# Substitutions in a nanobody against a DUF2848 domain-containing protein

Target, a DUF2848 domain-containing protein: MSTHRFSIQDGPEVFFKATRLVIASWCGRSAEEVERHIEELVAIGVRRPSRIPGFHELSPSLVTLNETIDVVGDHSSGEVEAVLLYDEDHGLLVGIGSDHTDRKTESYDLVVSKQMCAKPLGSSVWRYDEVAGHWDDIVARSWCIDEQGERMLYQQGELARLLSADEVLDQVSATRLVRPGTVIFCGTQPLLRAFTSSIRFEMELFDPILQRTLRHTYAVNALAHVE

Starting nanobody (VHH), numbered sequentially along the chain: QLQLQESGPGLVKPSETLSLTCTVSGGSIDTDIRFWGWIRQPPGKGLEWIGHIFLNQRPHYNPSLENRVTISVDTSKNQFSLKLSSVTAADTAVYYCARERNYGRKGLAADVRGQGTLVTVSS

A model of the two together, with the target as the first chain:
């Protein structure tokens, strides 16, 4: 189990041991929009989820603070998400993360497509008690940088679009114990453009009330494809 | 089923400290990942939020009371507490402990509340 060094903004360092990784899916507040997205994936062969919202346990070894990840092929992309980190000593922390996913494999199996890729997290975090009261006002953004170096806004939206952190915690707690070392990716924003593979992904959470930003960027290193 | 029960003296002298304890049963503060807080209702008035705490994080208080309020947690007893110093007759109210939930843009509000306990500040 890996120990990760996070820094609470305007606070201490936290040495966090990730013991469980949970990815939330289908977390939009609009049931109509959620059902539309499900129908689109079913049309390309993905199985209909048995639960909405869905919660998928992946290997906690996928969590990384590294500024580079290795991927297979050129069909993967990031997804900006607010991340909950439950720490024994510092309570619930809020981070910025990417649910990097192989889009080619996604049509085969959603969970496998997510397990194939590391889950990069930024090292700066907030205490949940500082943001809980205005969670819905927080804005998530991401950018893709292509092979030509063009930086393109990829996602933008308020966390109000998704289930709140409290609702996510309720749902996860109903089926499994949330314990110290648990990492929860709380869902992503809609894409502003078609899928774009990239050599670098940038992401942020912006708190407009406290005027603070969590930001992370990582390079995407495509491994040689040997046939 | 989660239940909250207030306890403490019902009568407090002016200038002294009001001290209340909330005992949590049917659940555990250290595993029920929520805000734990206090609200009060003065006679003939609406509810007033006093403050809350999230385990292992900083408490947050109503700005009008923050200089006089302390909220703390004792996980070994499954309790959290309120201390309000330098009380006056204006602090006479029914005091409730609560677990709080984020209702999105509606903000934080109690989803489980104790029955309340009347505290009278009498000179």
């Amino acid at each position: 189990m890996s120990t990760h060094r996070f820094s609470i903004q305007d606070g201490p360092e936290v040495f966090f041991k990730a013991t469980r990784l949970v990815i939330a899916s289908w977390c939009g507040r609009s049931a109509e929009e959620v059902e539309r997205h499900i129908e689109e994936l079913v049309a390309i062969g993905v199985r209909r989820p048995s639960r909405i919202p869905g919660f998928h346990e992946l290997s906690p070894s996928l969590v990384t603070l590294n500024e580079t990840i290795d991927v297979v092929g050129d069909h993967s992309s990031g997804e900006v998400e607010a991340v909950l980190l439950y720490d024994e000593d510092h309570g619930l922390l809020v981070g910025i993360g990417s649910d990097h996913t192989d889009r080619k494999t996604e049509s085969y199996d959603l969970v496998v497509s997510k397990q194939m890729c590391a889950k990069p997290l930024g090292s700066s975090v907030w205490r949940y008690d500082e943001v809980a009261g205005h969670w819905d006002d927080i804005v998530a953004r991401s950018w893709c940088i292509d092979e030509q170096g063009e930086r393109m806004l990829y996602q933008q939206g308020e966390l109000a679009r998704l289930l709140s952190a409290d609702e996510v915690l309720d749902q996860v707690s109903a089926t499994r114990l949330v314990r110290p070392g648990t990492v929860i990716f709380c869902g992503t924003q809609p894409l502003l453009r078609a899928f774009t593979s990239s050599i670098r992904f940038e992401m942020e959470l912006f708190d407009p009330i406290l005027q603070r930003t969590l930001r992370h960027t990582y390079a995407v290193n495509a491994l040689a494809h040997v046939e | 089923q989660l239940q909250l029960q207030e306890s403490g003296p019902g009568l407090v002298k002016p200038s002294e400290t009001l001290s209340l304890t909330c005992t949590v049963s049917g659940g555990s503060i250290d595993t029920d990942i929520r805000f734990w807080g206090w609200i009060r209702q003065p006679p003939g008035k609406g509810l007033e939020w006093i403050g809350h705490i999230f385990l292992n994080q900083r408490p947050h208080y109503n700005p009008s009371l923050e200089n006089r309020v302390t909220i703390s947690v004792d996980t070994s007893k499954n309790q959290f507490s309120l201390k309000l110093s330098s009380v006056t007759a204006a602090d006479t109210a029914v005091y409730y402990c609560a677990r709080e939930r984020n209702y999105g843009r509606k903000g934080l509000a109690a989803d489980v509340r104790g029955q309340g306990t009347l505290v009278t500040v009498s000179s």

All structures and changes in binding described here are predicted rather than measured.

## R34→Y

The R34→Y candidate is predicted to associate with the target far less readily than the starting design, which remains the baseline. Binder R34, in CDR1, forms a salt bridge with target D170, whereas the tyrosine variant cannot be placed reliably on the target. A neutral aromatic ring probably cannot replace the positive charge facing this carboxylate.

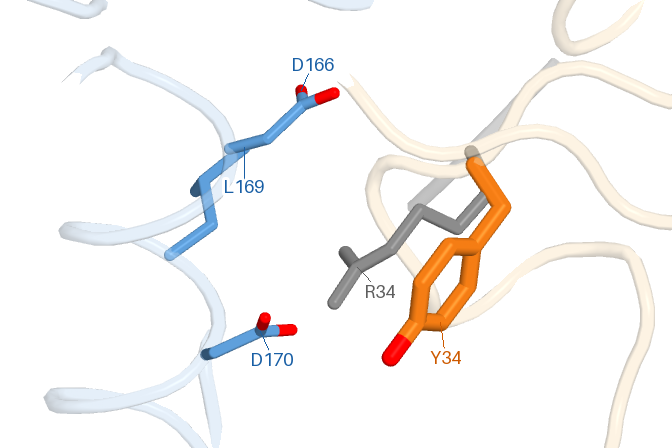
R34→Y laid onto the baseline pose near target D166, L169 and D170, with the old side chain in gray, the new one in orange and target residues in blue. Throughout, dashed lines are the polar contacts of just the one model drawn; the description keeps to bonds found in a majority of the models.

## F54→E

Bearing F54→E, the binder is predicted to bind much less strongly, and the baseline stands. Binder F54, in CDR2, rests against target L92 and Y128; with glutamate, no dependable complex emerges. The likely cost is the exchange of a hydrophobic ring for a carboxylate that is hard to bury against these side chains.

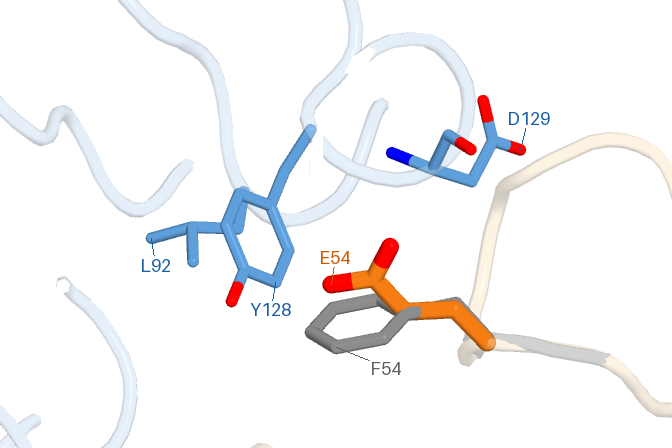
F54→E overlaid on the baseline pose, with target L92, Y128 and D129.

## N102→Q

N102→Q makes the nanobody a stronger predicted binder and enters the baseline. In CDR3, N102 hydrogen-bonds to the backbone of target A132, lies against target D166 and bonds to it through its own backbone. Q102 keeps these contacts and adds hydrogen bonds to target Y128 and S164 and to the backbone of A165 and D166, along with packing against W135 and S164. The extra methylene appears to bring the amide within reach of more partners.

Elsewhere, binder R34 gains packing against target D166, while binder D32 comes near the like charge of target D170. Binder D30 and R105 lose the bonds from their backbones to target Y86 and D136, respectively, and binder N56 no longer leans on target H90.

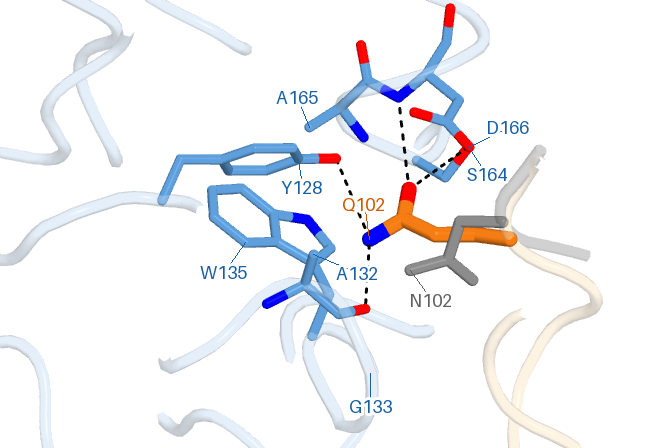
N102→Q among target Y128, A132, W135, S164, A165 and D166.

## F35→L/R58→W

For predicted binding, F35→L/R58→W is very harmful, and neither substitution is kept. In the baseline, F35 of CDR1 sits against target Y128, D129 and A132. R58 of CDR2 forms a salt bridge with target E130 and bonds through its own backbone to target D129. The candidate has no trustworthy bound arrangement. Loss of the broad aromatic face, loss of the charge or the bulk of tryptophan could each contribute, and their effects cannot be separated.

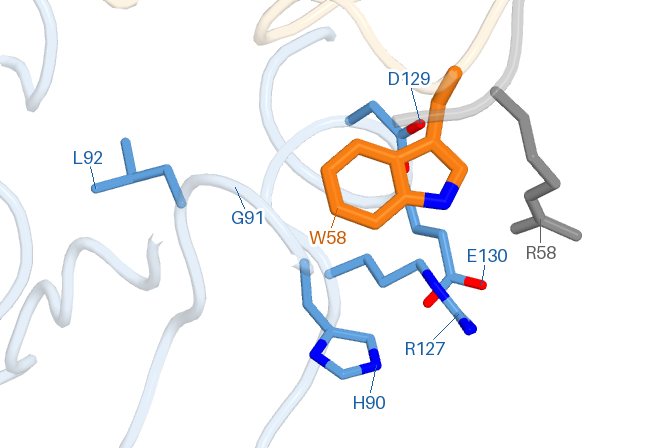
R58→W superimposed on the baseline pose, near target L92, R127, D129 and E130.

## D30→I/A109→L

D30→I/A109→L gives a better predicted binder, and both substitutions are carried forward. Binder position 30, in CDR1, only grazes target Y86 as either residue, and position 109, in CDR3, has no persistent target contact before or after. Elsewhere, binder H60 loses a hydrogen bond to target D129, and Q102 loses its packing against target W135.

These contacts do not explain the gain. Removing a negative charge near an acidic surface might help, as might altered loop support, but neither substitution can be credited alone.

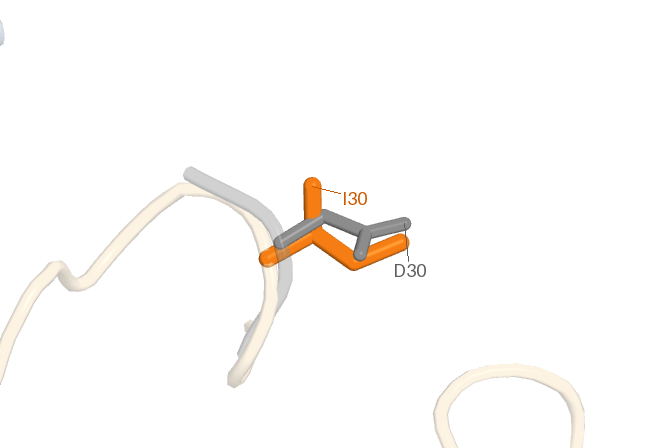
D30→I, with no target residue near enough to be drawn.

## R34→I

The R34→I candidate is expected to associate far less readily than the baseline and is set aside. The salt bridge from binder R34 to target D170 cannot form, and the variant's position on the target is uncertain. Isoleucine is short, branched and nonpolar, so it presumably leaves the aspartate without a suitable partner at this position.

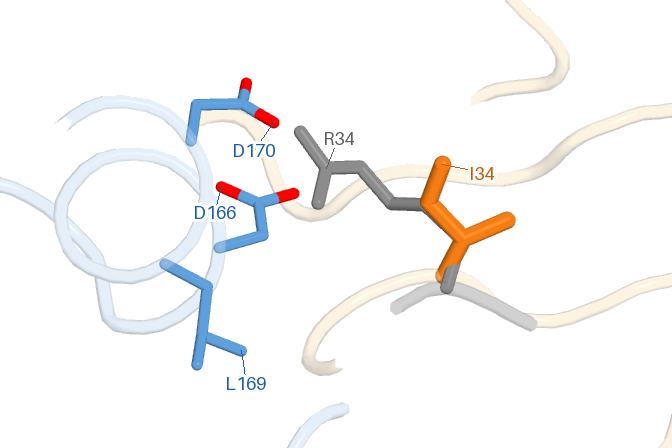
R34→I laid onto the baseline pose beside target D166, L169 and D170.

## R34→N

With R34→N, modelled binding is much weaker, so arginine stays. Asparagine can donate hydrogen bonds, but it lacks the reach and charge with which binder R34 engages target D170, and no reliable complex results. Taken with tyrosine and isoleucine, this suggests that size, hydrophobicity and polarity are each a poor substitute for a long cationic side chain.

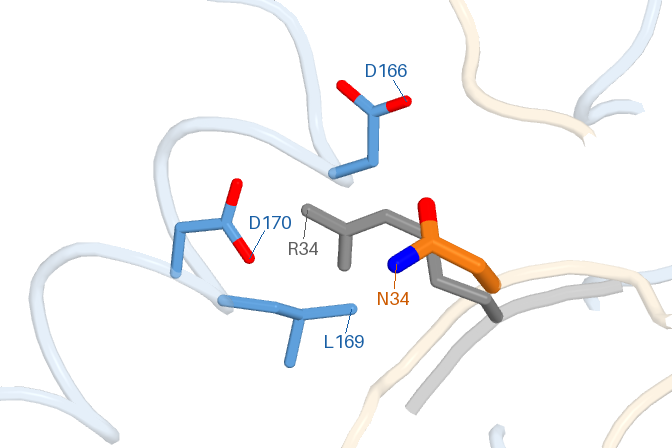
R34→N overlaid on the baseline pose, with target D166, L169 and D170.

## R101→L

R101→L leaves the nanobody a far weaker predicted binder and is not retained. In the baseline, R101 of CDR3 forms salt bridges with target D166 and D170, sharing the latter with binder R34. The leucine variant has no well-defined placement. This acidic helical stretch of the target seems to favor positive charge from both loops.

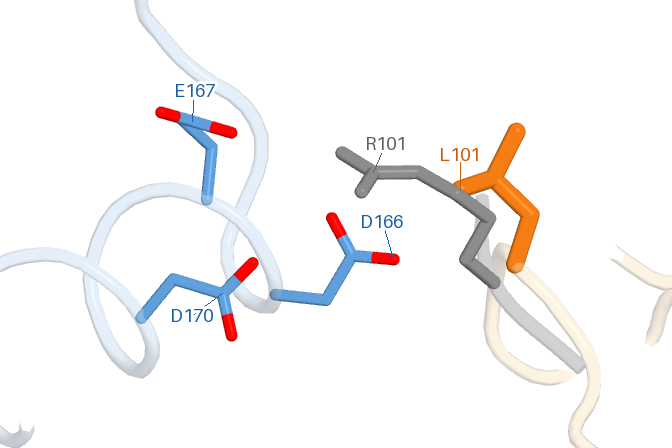
R101→L superimposed on the baseline pose near target D166, E167 and D170.

## N56→G

For computed binding, N56→G is strongly detrimental, and the baseline is unchanged. Binder N56, in CDR2, hydrogen-bonds to the backbone of E88 in a target loop. Glycine removes the amide that makes this bond, and the modelled complex becomes unreliable. Greater flexibility in CDR2 may add to the cost.

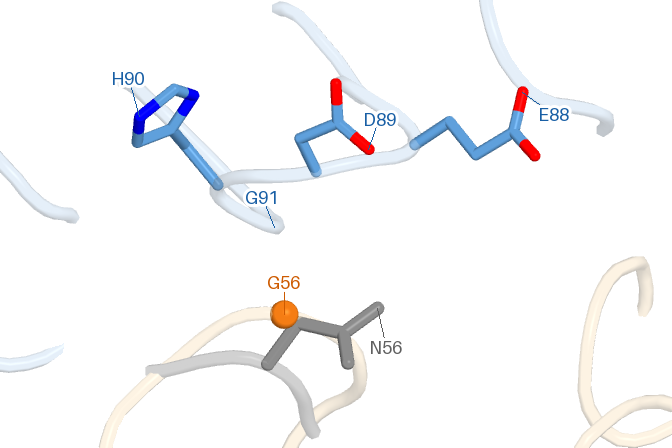
N56→G beside target E88, D89, H90 and G91.

## N56→D

N56→D yields a much worse predicted binder and is also dropped. Aspartate nearly matches the shape of binder N56 but cannot donate a hydrogen bond to the backbone of target E88, and no convincing binding mode is found. The glycine and aspartate results both fit a need for a donor facing this loop. Repulsion from target E88 and D89 may further penalize aspartate.

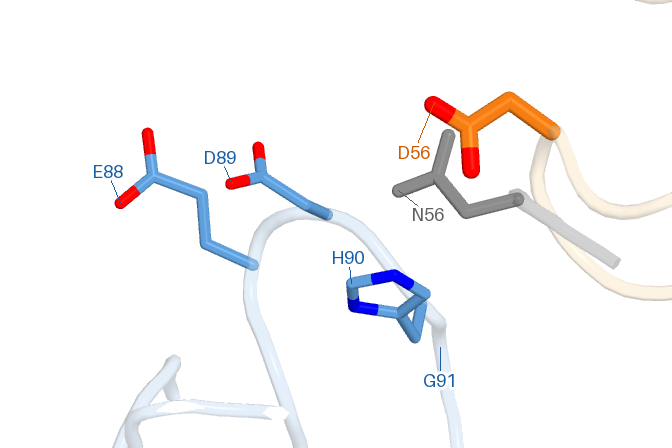
N56→D laid onto the baseline pose, with target E88, D89, H90 and G91.

## Q57→K

The Q57→K candidate is predicted to associate more readily and becomes the baseline. Binder Q57, in CDR2, hydrogen-bonds to the backbone of target H90, L92 and D129 and rests against D129. K57 exchanges these contacts for a hydrogen bond to the backbone of target E88, which binder N56 gives up. Binder F54 gains packing against target D129, and binder R58 settles against target R127 and D129 while losing its own backbone bond to D129.

The benefit plausibly comes from this repacking and from added positive charge near acidic target residues. The E88 backbone also keeps a partner, now supplied by a different position.

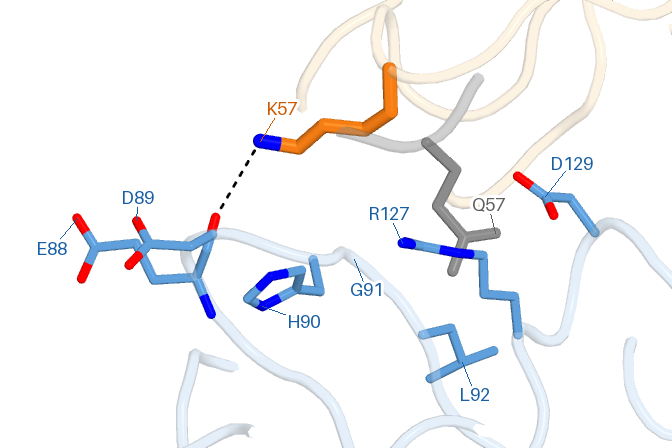
Q57→K among target E88, D89, H90, L92, R127 and D129.

## R58→Y/R101→N

Carrying R58→Y/R101→N, the binder is expected to bind far less strongly, and both arginines are retained. Binder R58 forms salt bridges with target D129 and E130, despite lying against the like-charged R127. Binder R101 packs against target D166 and pairs with D166, E167 and D170. The candidate cannot be positioned with confidence, probably because it gives up charge pairing at separate acidic patches. The R101→L result suggests that losing R101 could suffice, so the effect of R58→Y alone is unknown.

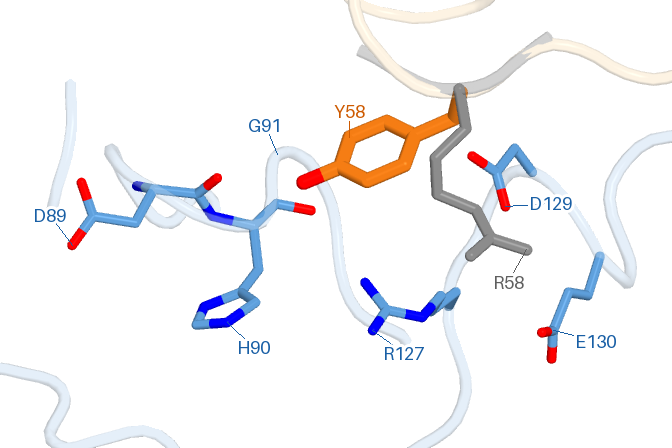
R58→Y overlaid on the baseline pose near target D89, H90, R127, D129 and E130.

## L55→P

L55→P leaves a much weaker binder in the prediction, and the baseline holds. Binder L55, in CDR2, makes only glancing contact with target Y86 and G91, yet the proline variant has no reliable bound structure. Direct contacts explain little here. Proline restricts the backbone and removes its amide hydrogen, which may distort the loop carrying F54, K57 and R58.

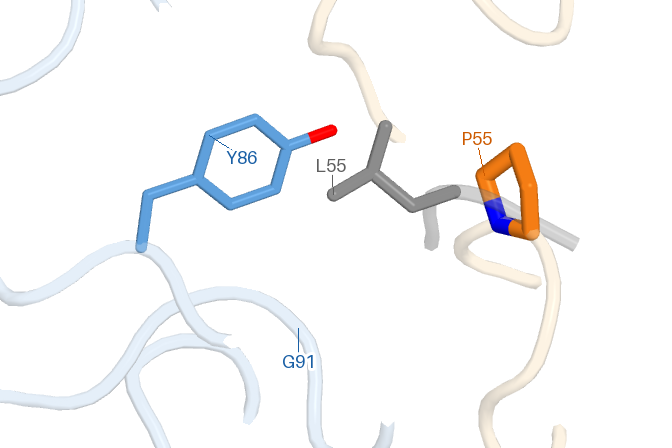
L55→P superimposed on the baseline pose, with target Y86 and G91.

## I33→L

For predicted binding, I33→L is highly unfavorable, and isoleucine is kept. Binder I33, in CDR1, nestles against target L169 and V178, while the leucine variant finds no dependable placement. The two side chains have the same size and similar hydrophobicity, so the position of the branch probably matters, either for fit or for the shape of CDR1.

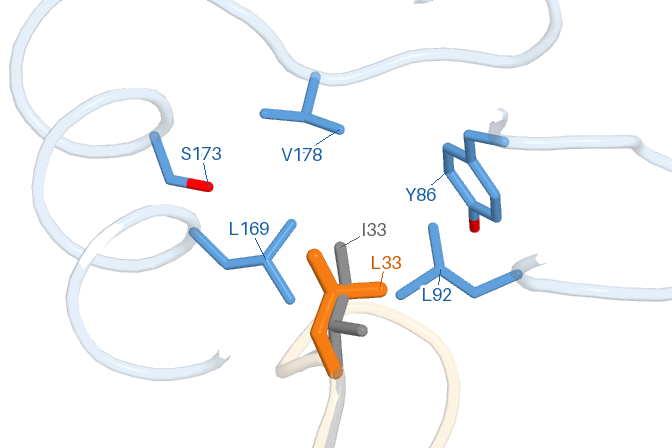
I33→L laid onto the baseline pose among target Y86, L92, L169, S173 and V178.

## D30→I/Q57→K/N102→Q/A109→L

The best design overall combines these substitutions. It is predicted to bind far better than the starting nanobody, and its interface is modelled with confidence.

Final sequence: QLQLQESGPGLVKPSETLSLTCTVSGGSIITDIRFWGWIRQPPGKGLEWIGHIFLNKRPHYNPSLENRVTISVDTSKNQFSLKLSSVTAADTAVYYCARERQYGRKGLLADVRGQGTLVTVSS

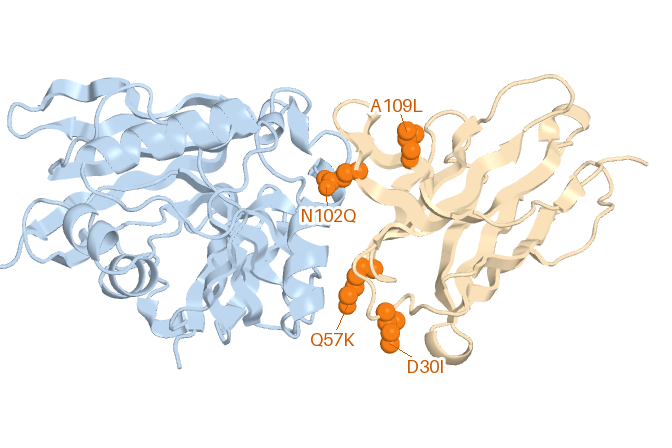
The whole final complex, with the target in pale blue, the binder in pale orange and the D30→I/Q57→K/N102→Q/A109→L side chains as orange spheres.

The predictions favor a binder that meets this acidic surface with long, positively charged side chains. Binder R34 and R101 engage the target helix bearing D166, E167 and D170, and have the clearest support from single substitutions. Binder R58 pairs with target D129 and E130, and binder R105 with target D137 and E158, although neither is tested alone. Lysine is preferred to glutamine at binder position 57, where it reaches the backbone of target E88. Glutamine is preferred to asparagine at position 102, where it links target Y128 and A132 to A165 and D166.

The favored packing places binder I33 against target L169 and V178, F54 against L92 and Y128, and F35 against Y128, D129 and A132, though F35 is never varied alone. Binder I30 and L109 are favored as a pair, with little direct contact. The predictions argue against neutral residues at binder positions 34 and 101, acidic residues at 54 and 56, glycine at 56, proline at 55 and even the conservative change to leucine at 33.